# Fitting a nanobody to CheX

The surface this nanobody covers on the chemotaxis protein CheX, from an unclassified Ammoniphilus, is made of helices and neighbouring loops, with methionines and phenylalanines set among polar residues.

Target sequence: MDEKIAPIIEGTLESISTIIPLPVSFQSPTWFKAPVHQKELGVLVSLTGDLHIRFILDGKMDTLCKLGESMFGMQLDNQMLESFAGELGNMIVGNLSTYLAGRGYVIDITPPTVMVGETKLYGFDQAVSIPFEMETIGQLNMVIIIDKD

Starting nanobody: QVQLVESGGGSVQAGGSLRLSCVASGDTFIMYIAGWFRQAPGKEREGVAALFVGTGATYYADSVKGRFTVSLDNAKNTVYLQMNSLKPEDTALYYCAALRLRLSPGEPPRVQKYWGQGTQVTVSA

Here is the predicted structure of the unmutated complex.
């Protein structure tokens, strides 16, 4: 289990750097226990198959709005922001799944689930938090939950 | 190189319809977001419609909701904008844009926004 987490973390960092067309600074990954406590907006995307991993992209609505406007050049209303967040999660995890498929894993990606408002997510023992900062945009957090089985 | 080429612009009377097409060319890419922007004389370019490819969600500026429809034909790498019930205020140069993962041999993959050259739409009273 622990040996498999390192390539997942590394692949996640590479995927974020590939998908986000701005300089990204990562904080050190840290472990934490349930629950995941999301304040504003989060996106759950999962990998299934050879790996069972849940990814939660968590951040403030203002940060995601600025990022979406930077990436696509369109002002986002709340409904567009929710769809953009889902697509961003899909882009990051989708790109990671391609990286993992190149390493021999047979995996599928689930559709994104967008969580709006204050939310607590349970149903895991430990998760990894990877906060990242984007110049002039703000900070987002990627949470990685590796499901046992 | 990736190119976006718009077509389907022209002149039409108010209440008419036009269908814009945007053919994406270039090999080896993944499209994430596709959309249409427009620029009227003396105004800033504004977003008109967007399609989020992974989720299938579509979004429209308030000024065009219910009249315009954006769609994508993956087999033809073509983004469409169906414009119905056109008004003189829709007169503008219309641009196709796409946010894509560029996959070039020997270069790191990167997400990049691509623009077309534009196609003119003119709506007379």
């Amino acid at each position: 289990m622990d040996e498999k987490i390192a390539p997942i973390i590394e692949g996640t960092l590479e995927s974020i750097s590939t998908i986000i067309p701005l300089p990204v600074s990562f904080q050190s990954p840290t472990w934490f226990k349930a629950p995941v406590h999301q304040k504003e907006l989060g996106v759950l995307v999962s990998l299934t198959g050879d790996l069972h991993i849940r990814f939660i992209l968590d951040g403030k609505m203002d940060t995601l709005c600025k990022l979406g406007e930077s990436m696509f050049g369109m002002q986002l209303d709340n409904q567009m922001l929710e769809s953009f967040a889902g697509e961003l999660g899909n882009m990051i995890v989708g790109n990671l799944s391609t990286y993992l498929a190149g390493r021999g894993y047979v995996i599928d990606i689930t559709p994104p689930t967008v969580m709006v408002g204050e939310t607590k997510l349970y149903g895991f023992d430990q998760a990894v938090s990877i906060p990242f900062e984007m110049e002039t945009i703000g900070q987002l957090n990627m949470v990685i939950i590796i499901d046992k089985d | 190189q990736v190119q976006l080429v718009e077509s389907g612009g022209g002149s039409v009377q108010a209440g008419g319809s036009l269908r814009l097409s945007c053919v994406a060319s270039g090999d080896t890419f993944i499209m994430y977001i596709a959309g249409w922007f427009r620029q009227a004389p003396g105004k800033e370019r504004e977003g008109v419609a967007a399609l989020f490819v992974g989720t299938g969600a579509t979004y429209y500026a308030d000024s065009v909701k219910g009249r315009f429809t954006v769609s994508l034909d993956n087999a033809k790498n073509t983004v469409y904008l169906q414009m119905n019930s056109l008004k003189p205020e829709d007169t503008a140069l219309y641009y196709c844009a796409a946010l894509r993962l560029r996959l070039s041999p020997g270069e790191p993959p990167r997400v990049q926004k691509y623009w077309g050259q534009g196609t003119q739409v003119t709506v007379s009273a």

Numbering runs sequentially along each chain, without an antibody scheme. Every structure here is computed, and every gain, loss or tie is an estimate rather than a measurement. Each round alters the working design, the best so far.

## 1. Tyr59 to Arg

What happens when Tyr59 in the binder's CDR2 becomes Arg? The variant scores below the working design. Both side chains lie against target Met80, but an aromatic ring probably suits methionine better than a flexible, charged chain does.

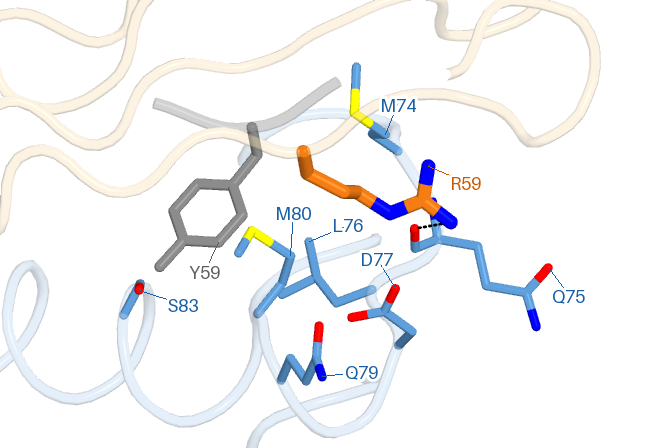
Tyr59 to Arg near target Met80, with the old side chain gray, the new one orange and target residues blue. Only one of the repeated predictions is pictured each time, with dashes for its possible hydrogen bonds; the text counts only contacts that most of the models share.

## 2. Arg110 to Ser

And if Arg110 in CDR3 shrinks to Ser? That is a predicted loss. Either residue only grazes target Thr18, but neighbouring Val111 loses its backbone hydrogen bond to that threonine, suggesting that Arg helps position the loop.

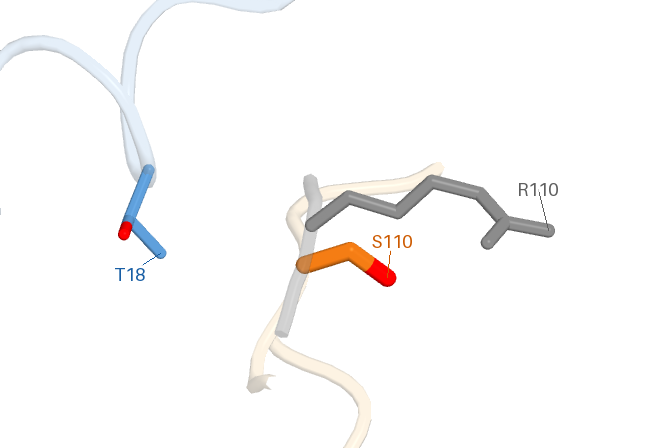
Arg110 to Ser beside target Thr18.

## 3. Ile33 to Leu

How does an isomer fare, with Ile33 to Leu in CDR1? It is predicted to weaken binding. Ile touches target Phe72 and Phe84, whereas Leu keeps only Phe72. The position of the branch seems to matter.

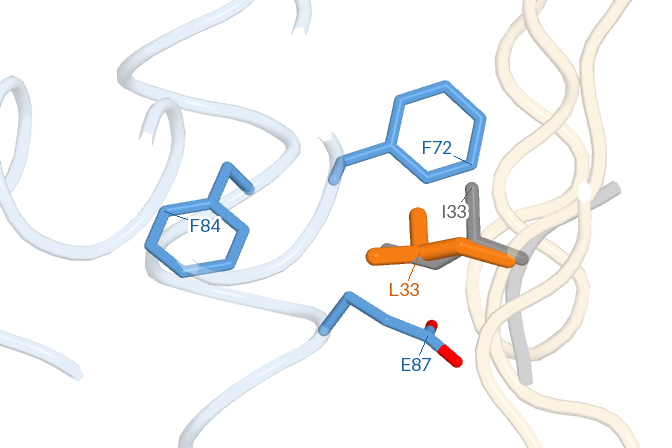
Ile33 to Leu with target Phe72 and Phe84.

## 4. Leu99 to Trp

What does Leu99 to Trp do in CDR3? It scores below the working design. Leu rests on target Met71, and Trp adds Phe72. However, binder Tyr32 loses target Ile19 and binder Phe37 loses target Met74, so the large ring may displace its neighbours.

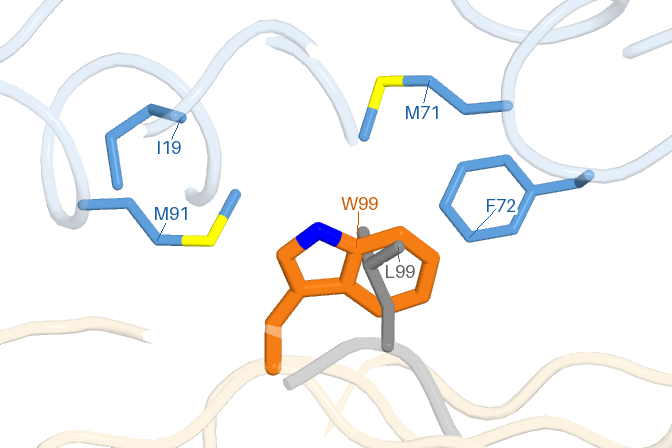
Leu99 to Trp among target Ile19, Met71, Phe72 and Met91.

## 5. Val53 to Ala

What comes of trimming Val53 to Ala in CDR2? The result is a predicted loss. Both merely brush target Glu87, but binder Thr55 parts from target Pro112. Val may support the loop's shape.

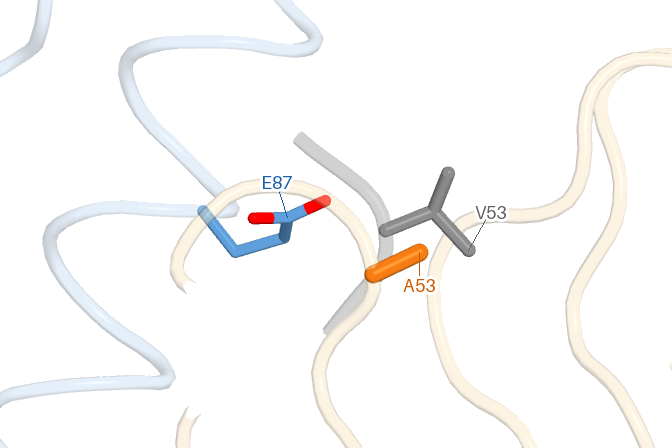
Val53 to Ala near target Glu87.

## 6. Gly35 to Leu and Val111 to Pro

How do Gly35 to Leu in CDR1 and Val111 to Pro in CDR3 fare together? They bring a large predicted loss, with no reliable binding arrangement. Gly35 sits near target Phe72, where Leu might crowd. Val111 touches target Ile19 and bonds backbone to backbone with Thr18, and proline has no amide hydrogen to donate. Either swap could be responsible.

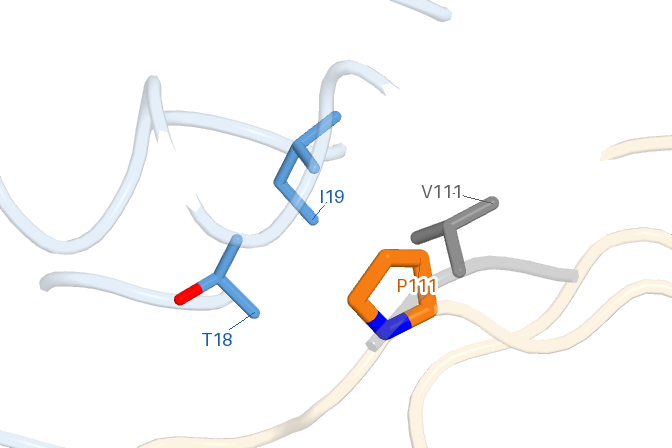
Val111 to Pro with target Thr18 and Ile19.

## 7. Tyr59 to Lys

Where does Tyr59 to Lys leave the design? This swap is predicted to weaken binding. Lys keeps target Met80 and forms a salt bridge with Asp77, while contacts with target Ile19 and Pro112 disappear elsewhere. The charge pair apparently cannot make up for the ring.

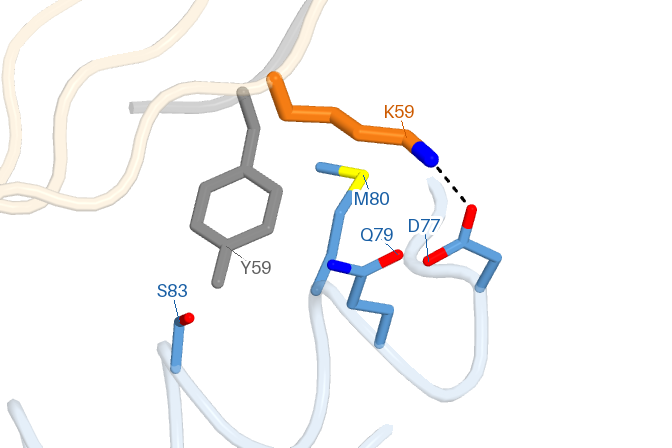
Tyr59 to Lys near target Asp77 and Met80.

## 8. Tyr32 to Arg and Leu99 to Val

What follows from pairing Tyr32 to Arg in CDR1 with Leu99 to Val? The pair scores far below the working design, and its placement is uncertain. Tyr32 normally covers target Ile19 and Met91, and Leu99 meets Met71. Adding charge and shortening a side chain could each disturb this nonpolar patch, but the round cannot separate them.

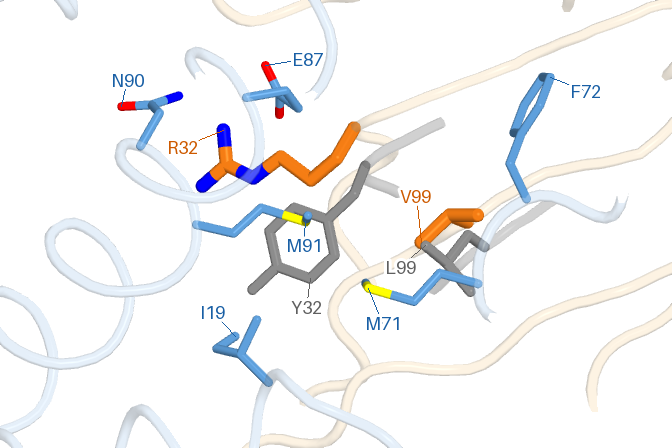
Tyr32 to Arg and Leu99 to Val near target Ile19, Met71 and Met91.

## 9. Gly54 to Asn

What if CDR2 takes on a side chain, with Gly54 to Asn? This is a predicted gain, and it enters the working design. Asn keeps the backbone hydrogen bond to target Glu87 and also settles against Glu87 and Asn90. Covering this polar spot seems to outweigh binder Thr55 losing its hold on target Glu87 and Pro112.

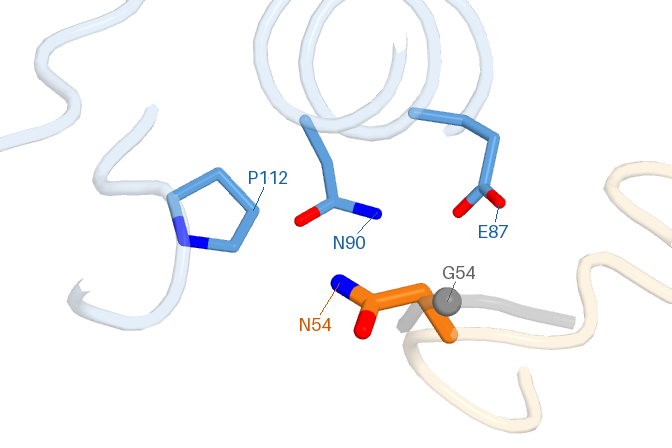
Gly54 to Asn with target Glu87, Asn90 and Pro112.

## 10. Lys113 to Arg

What about exchanging positive residues, Lys113 to Arg in CDR3? The swap is predicted to strengthen binding and is carried forward. Both lie against target Phe72 and hydrogen-bond to its backbone. Arg's flat guanidinium group may fit better, but the contacts do not explain the gain, and those with target Ile19, Phe84 and Asn90 thin out elsewhere.

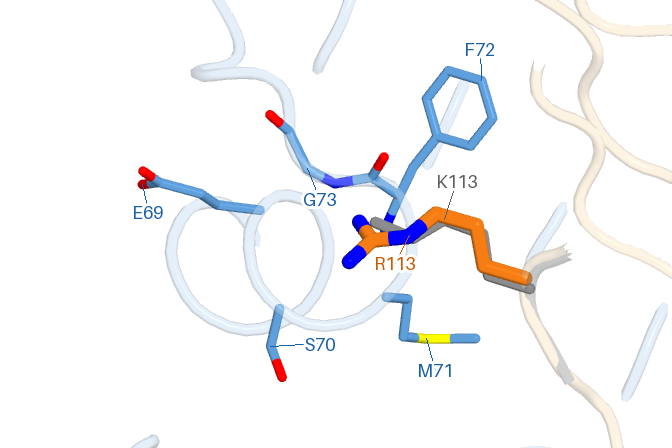
Lys113 to Arg beside target Phe72.

## 11. Leu99 to Val

How does Leu99 to Val do alone? It produces a large predicted loss. Val retains target Met71 and adds Phe72, while binder Val111 loses target Met91. The shorter side chain may fill this space poorly, and it could account for much of the loss in round 8.

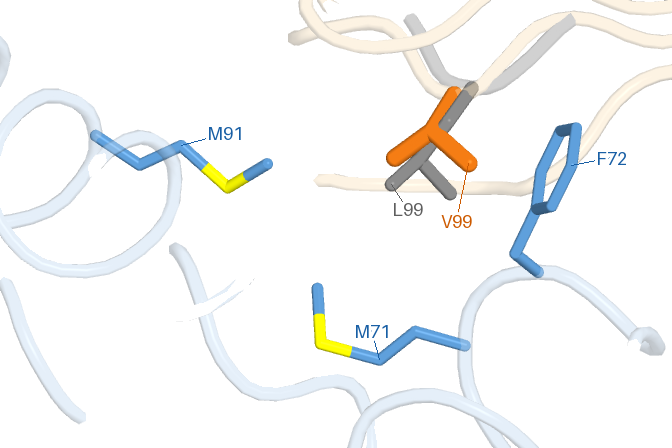
Leu99 to Val with target Met71, Phe72 and Met91.

## 12. Tyr59 to Asn

What is the effect of Tyr59 to Asn? The variant scores far below the working design and cannot be placed dependably. By now Tyr lies along target Gln79, Met80 and Ser83, hydrogen-bonding to Ser83 and the Gln79 backbone. Asn is probably too short to do the same.

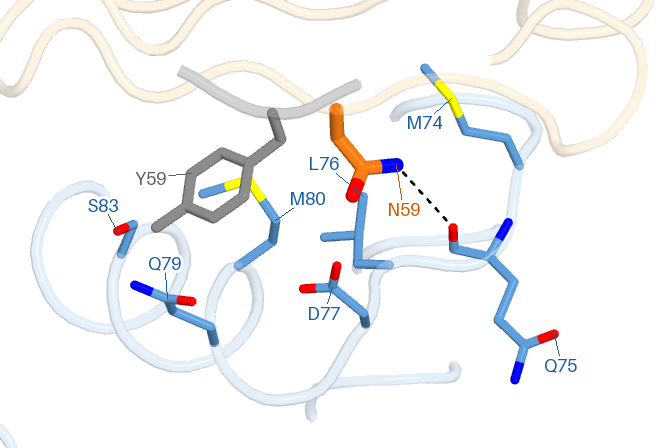
Tyr59 to Asn near target Gln79, Met80 and Ser83.

## 13. Asn54 to Leu

How does a nonpolar residue of similar size compare, with Asn54 to Leu? The prediction is essentially unchanged, so Asn stays. Here Asn only skims target Glu87 and Asn90, while Leu presses against both and Pro112. Occupying the space may matter more than polarity.

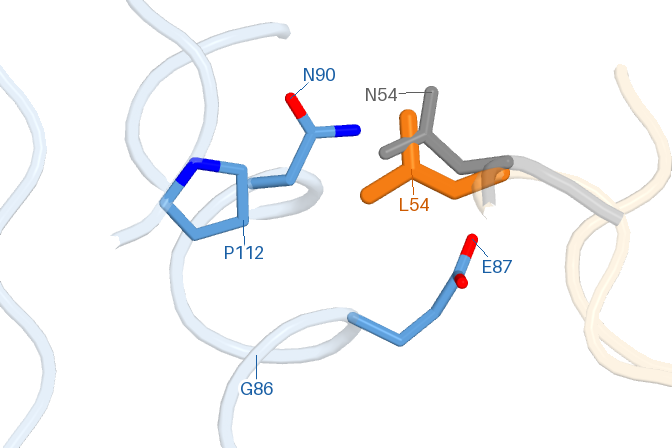
Asn54 to Leu with target Glu87, Asn90 and Pro112.

## 14. Thr55 to Leu and Arg100 to Ile

What do Thr55 to Leu in CDR2 and Arg100 to Ile in CDR3 do together? They score above the working design, and both are kept. Thr55 has no lasting contact by this stage, whereas Leu reaches target Ser83 and Pro112. Binder Tyr32 and Ile33 also regain target Ile19 and Phe84, respectively. Position 100 makes no stable contact either way, but neither swap is tested alone, so the credit stays with the pair.

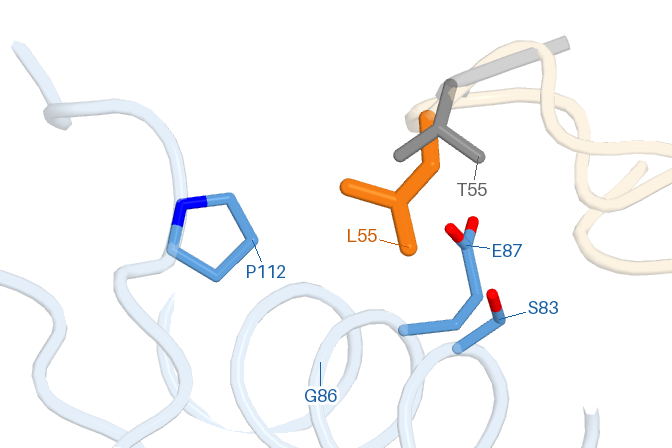
Thr55 to Leu near target Ser83 and Pro112.

## 15. Leu101 to Asn

What happens when CDR3 turns more polar through Leu101 to Asn? Predicted binding weakens. Leu lightly touches target Thr18 and Asn95, and Asn keeps only the latter. Binder Tyr32 also loses target Ile19, hinting at an indirect effect.

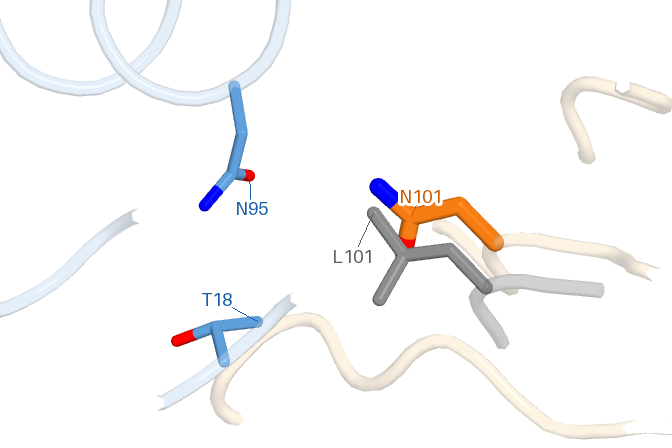
Leu101 to Asn near target Thr18 and Asn95.

## 16. Leu99 to Phe

And Leu99 to Phe? The predicted loss is large. Phe adds target Ile19 and Met91 to Met71, but the nanobody shifts, and binder Tyr32, Ile33 and Phe37 lose target Ile19, Phe84 and Gly73, respectively. Like Trp and Val, it gains contacts yet seems to fit worse than Leu.

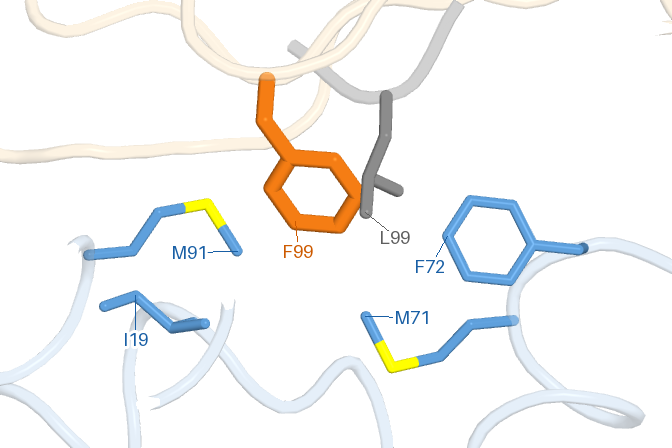
Leu99 to Phe among target Ile19, Met71, Phe72 and Met91.

## 17. Tyr32 to Gly

What does Tyr32 to Gly change? It is predicted to weaken binding greatly. The ring covers target Ile19 and Met91, while Gly hardly reaches Met91 or Glu87. Binder Val111 also loses its backbone bond to target Thr18, suggesting that the ring steadies the surrounding interface.

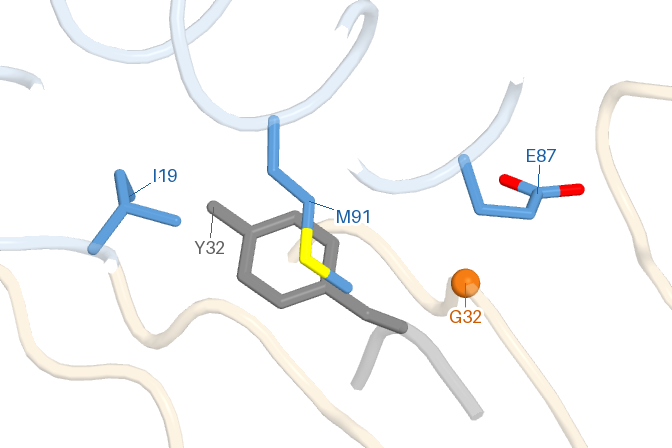
Tyr32 to Gly with target Ile19, Glu87 and Met91.

## 18. Pro109 to Gly

What results from Pro109 to Gly in CDR3? The two score about level, and Pro stays. Gly gives up most of the contact with target Thr18, but binder Arg110 gains a hydrogen bond to the backbone of target Ser17, which may compensate.

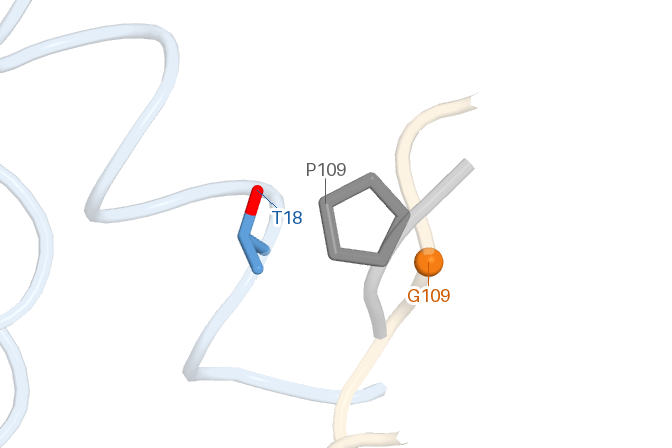
Pro109 to Gly beside target Thr18.

## What CheX asks of a binder

The best design comes from round 14 and carries Gly54 to Asn, Thr55 to Leu, Arg100 to Ile and Lys113 to Arg. It scores far above the start, with a confidently modelled interface.

Final nanobody: QVQLVESGGGSVQAGGSLRLSCVASGDTFIMYIAGWFRQAPGKEREGVAALFVNLGATYYADSVKGRFTVSLDNAKNTVYLQMNSLKPEDTALYYCAALILRLSPGEPPRVQRYWGQGTQVTVSA

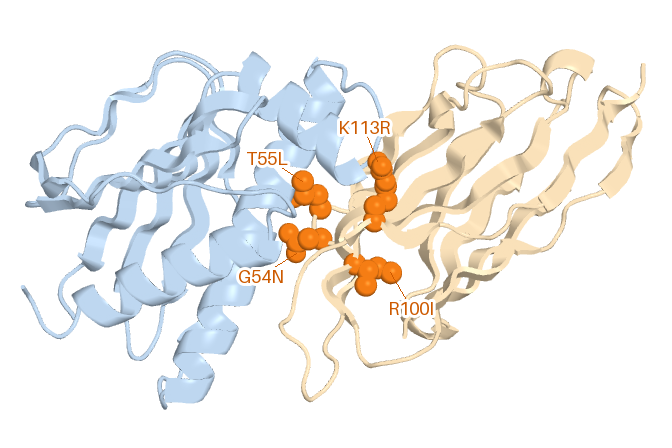
The final complex, with the target pale blue, the binder pale orange and the changed side chains as orange spheres.

The predictions favor closely fitted nonpolar side chains over the target's hydrophobic patch: Tyr32 on Ile19 and Met91, Ile33 on Phe72 and Phe84, and Leu99 on Met71. Binder Phe37 and Phe52, never varied, extend this cover to target Met74 and Met80.

Around the patch, they favor Tyr59 along target Gln79, Met80 and Ser83, Arg113 at target Phe72, and an intact backbone bond from Val111 to target Thr18. Binder position 54 takes Asn or Leu, Leu55 is favored alongside Ile100, and position 109 tolerates Gly.

They argue against reshaping Ile33 or Leu99, removing the ring of Tyr32 or Tyr59, and casually changing Val53, Leu101 or Arg110, which seem to matter despite light contact. On this surface, a new contact is no sure sign of stronger predicted binding.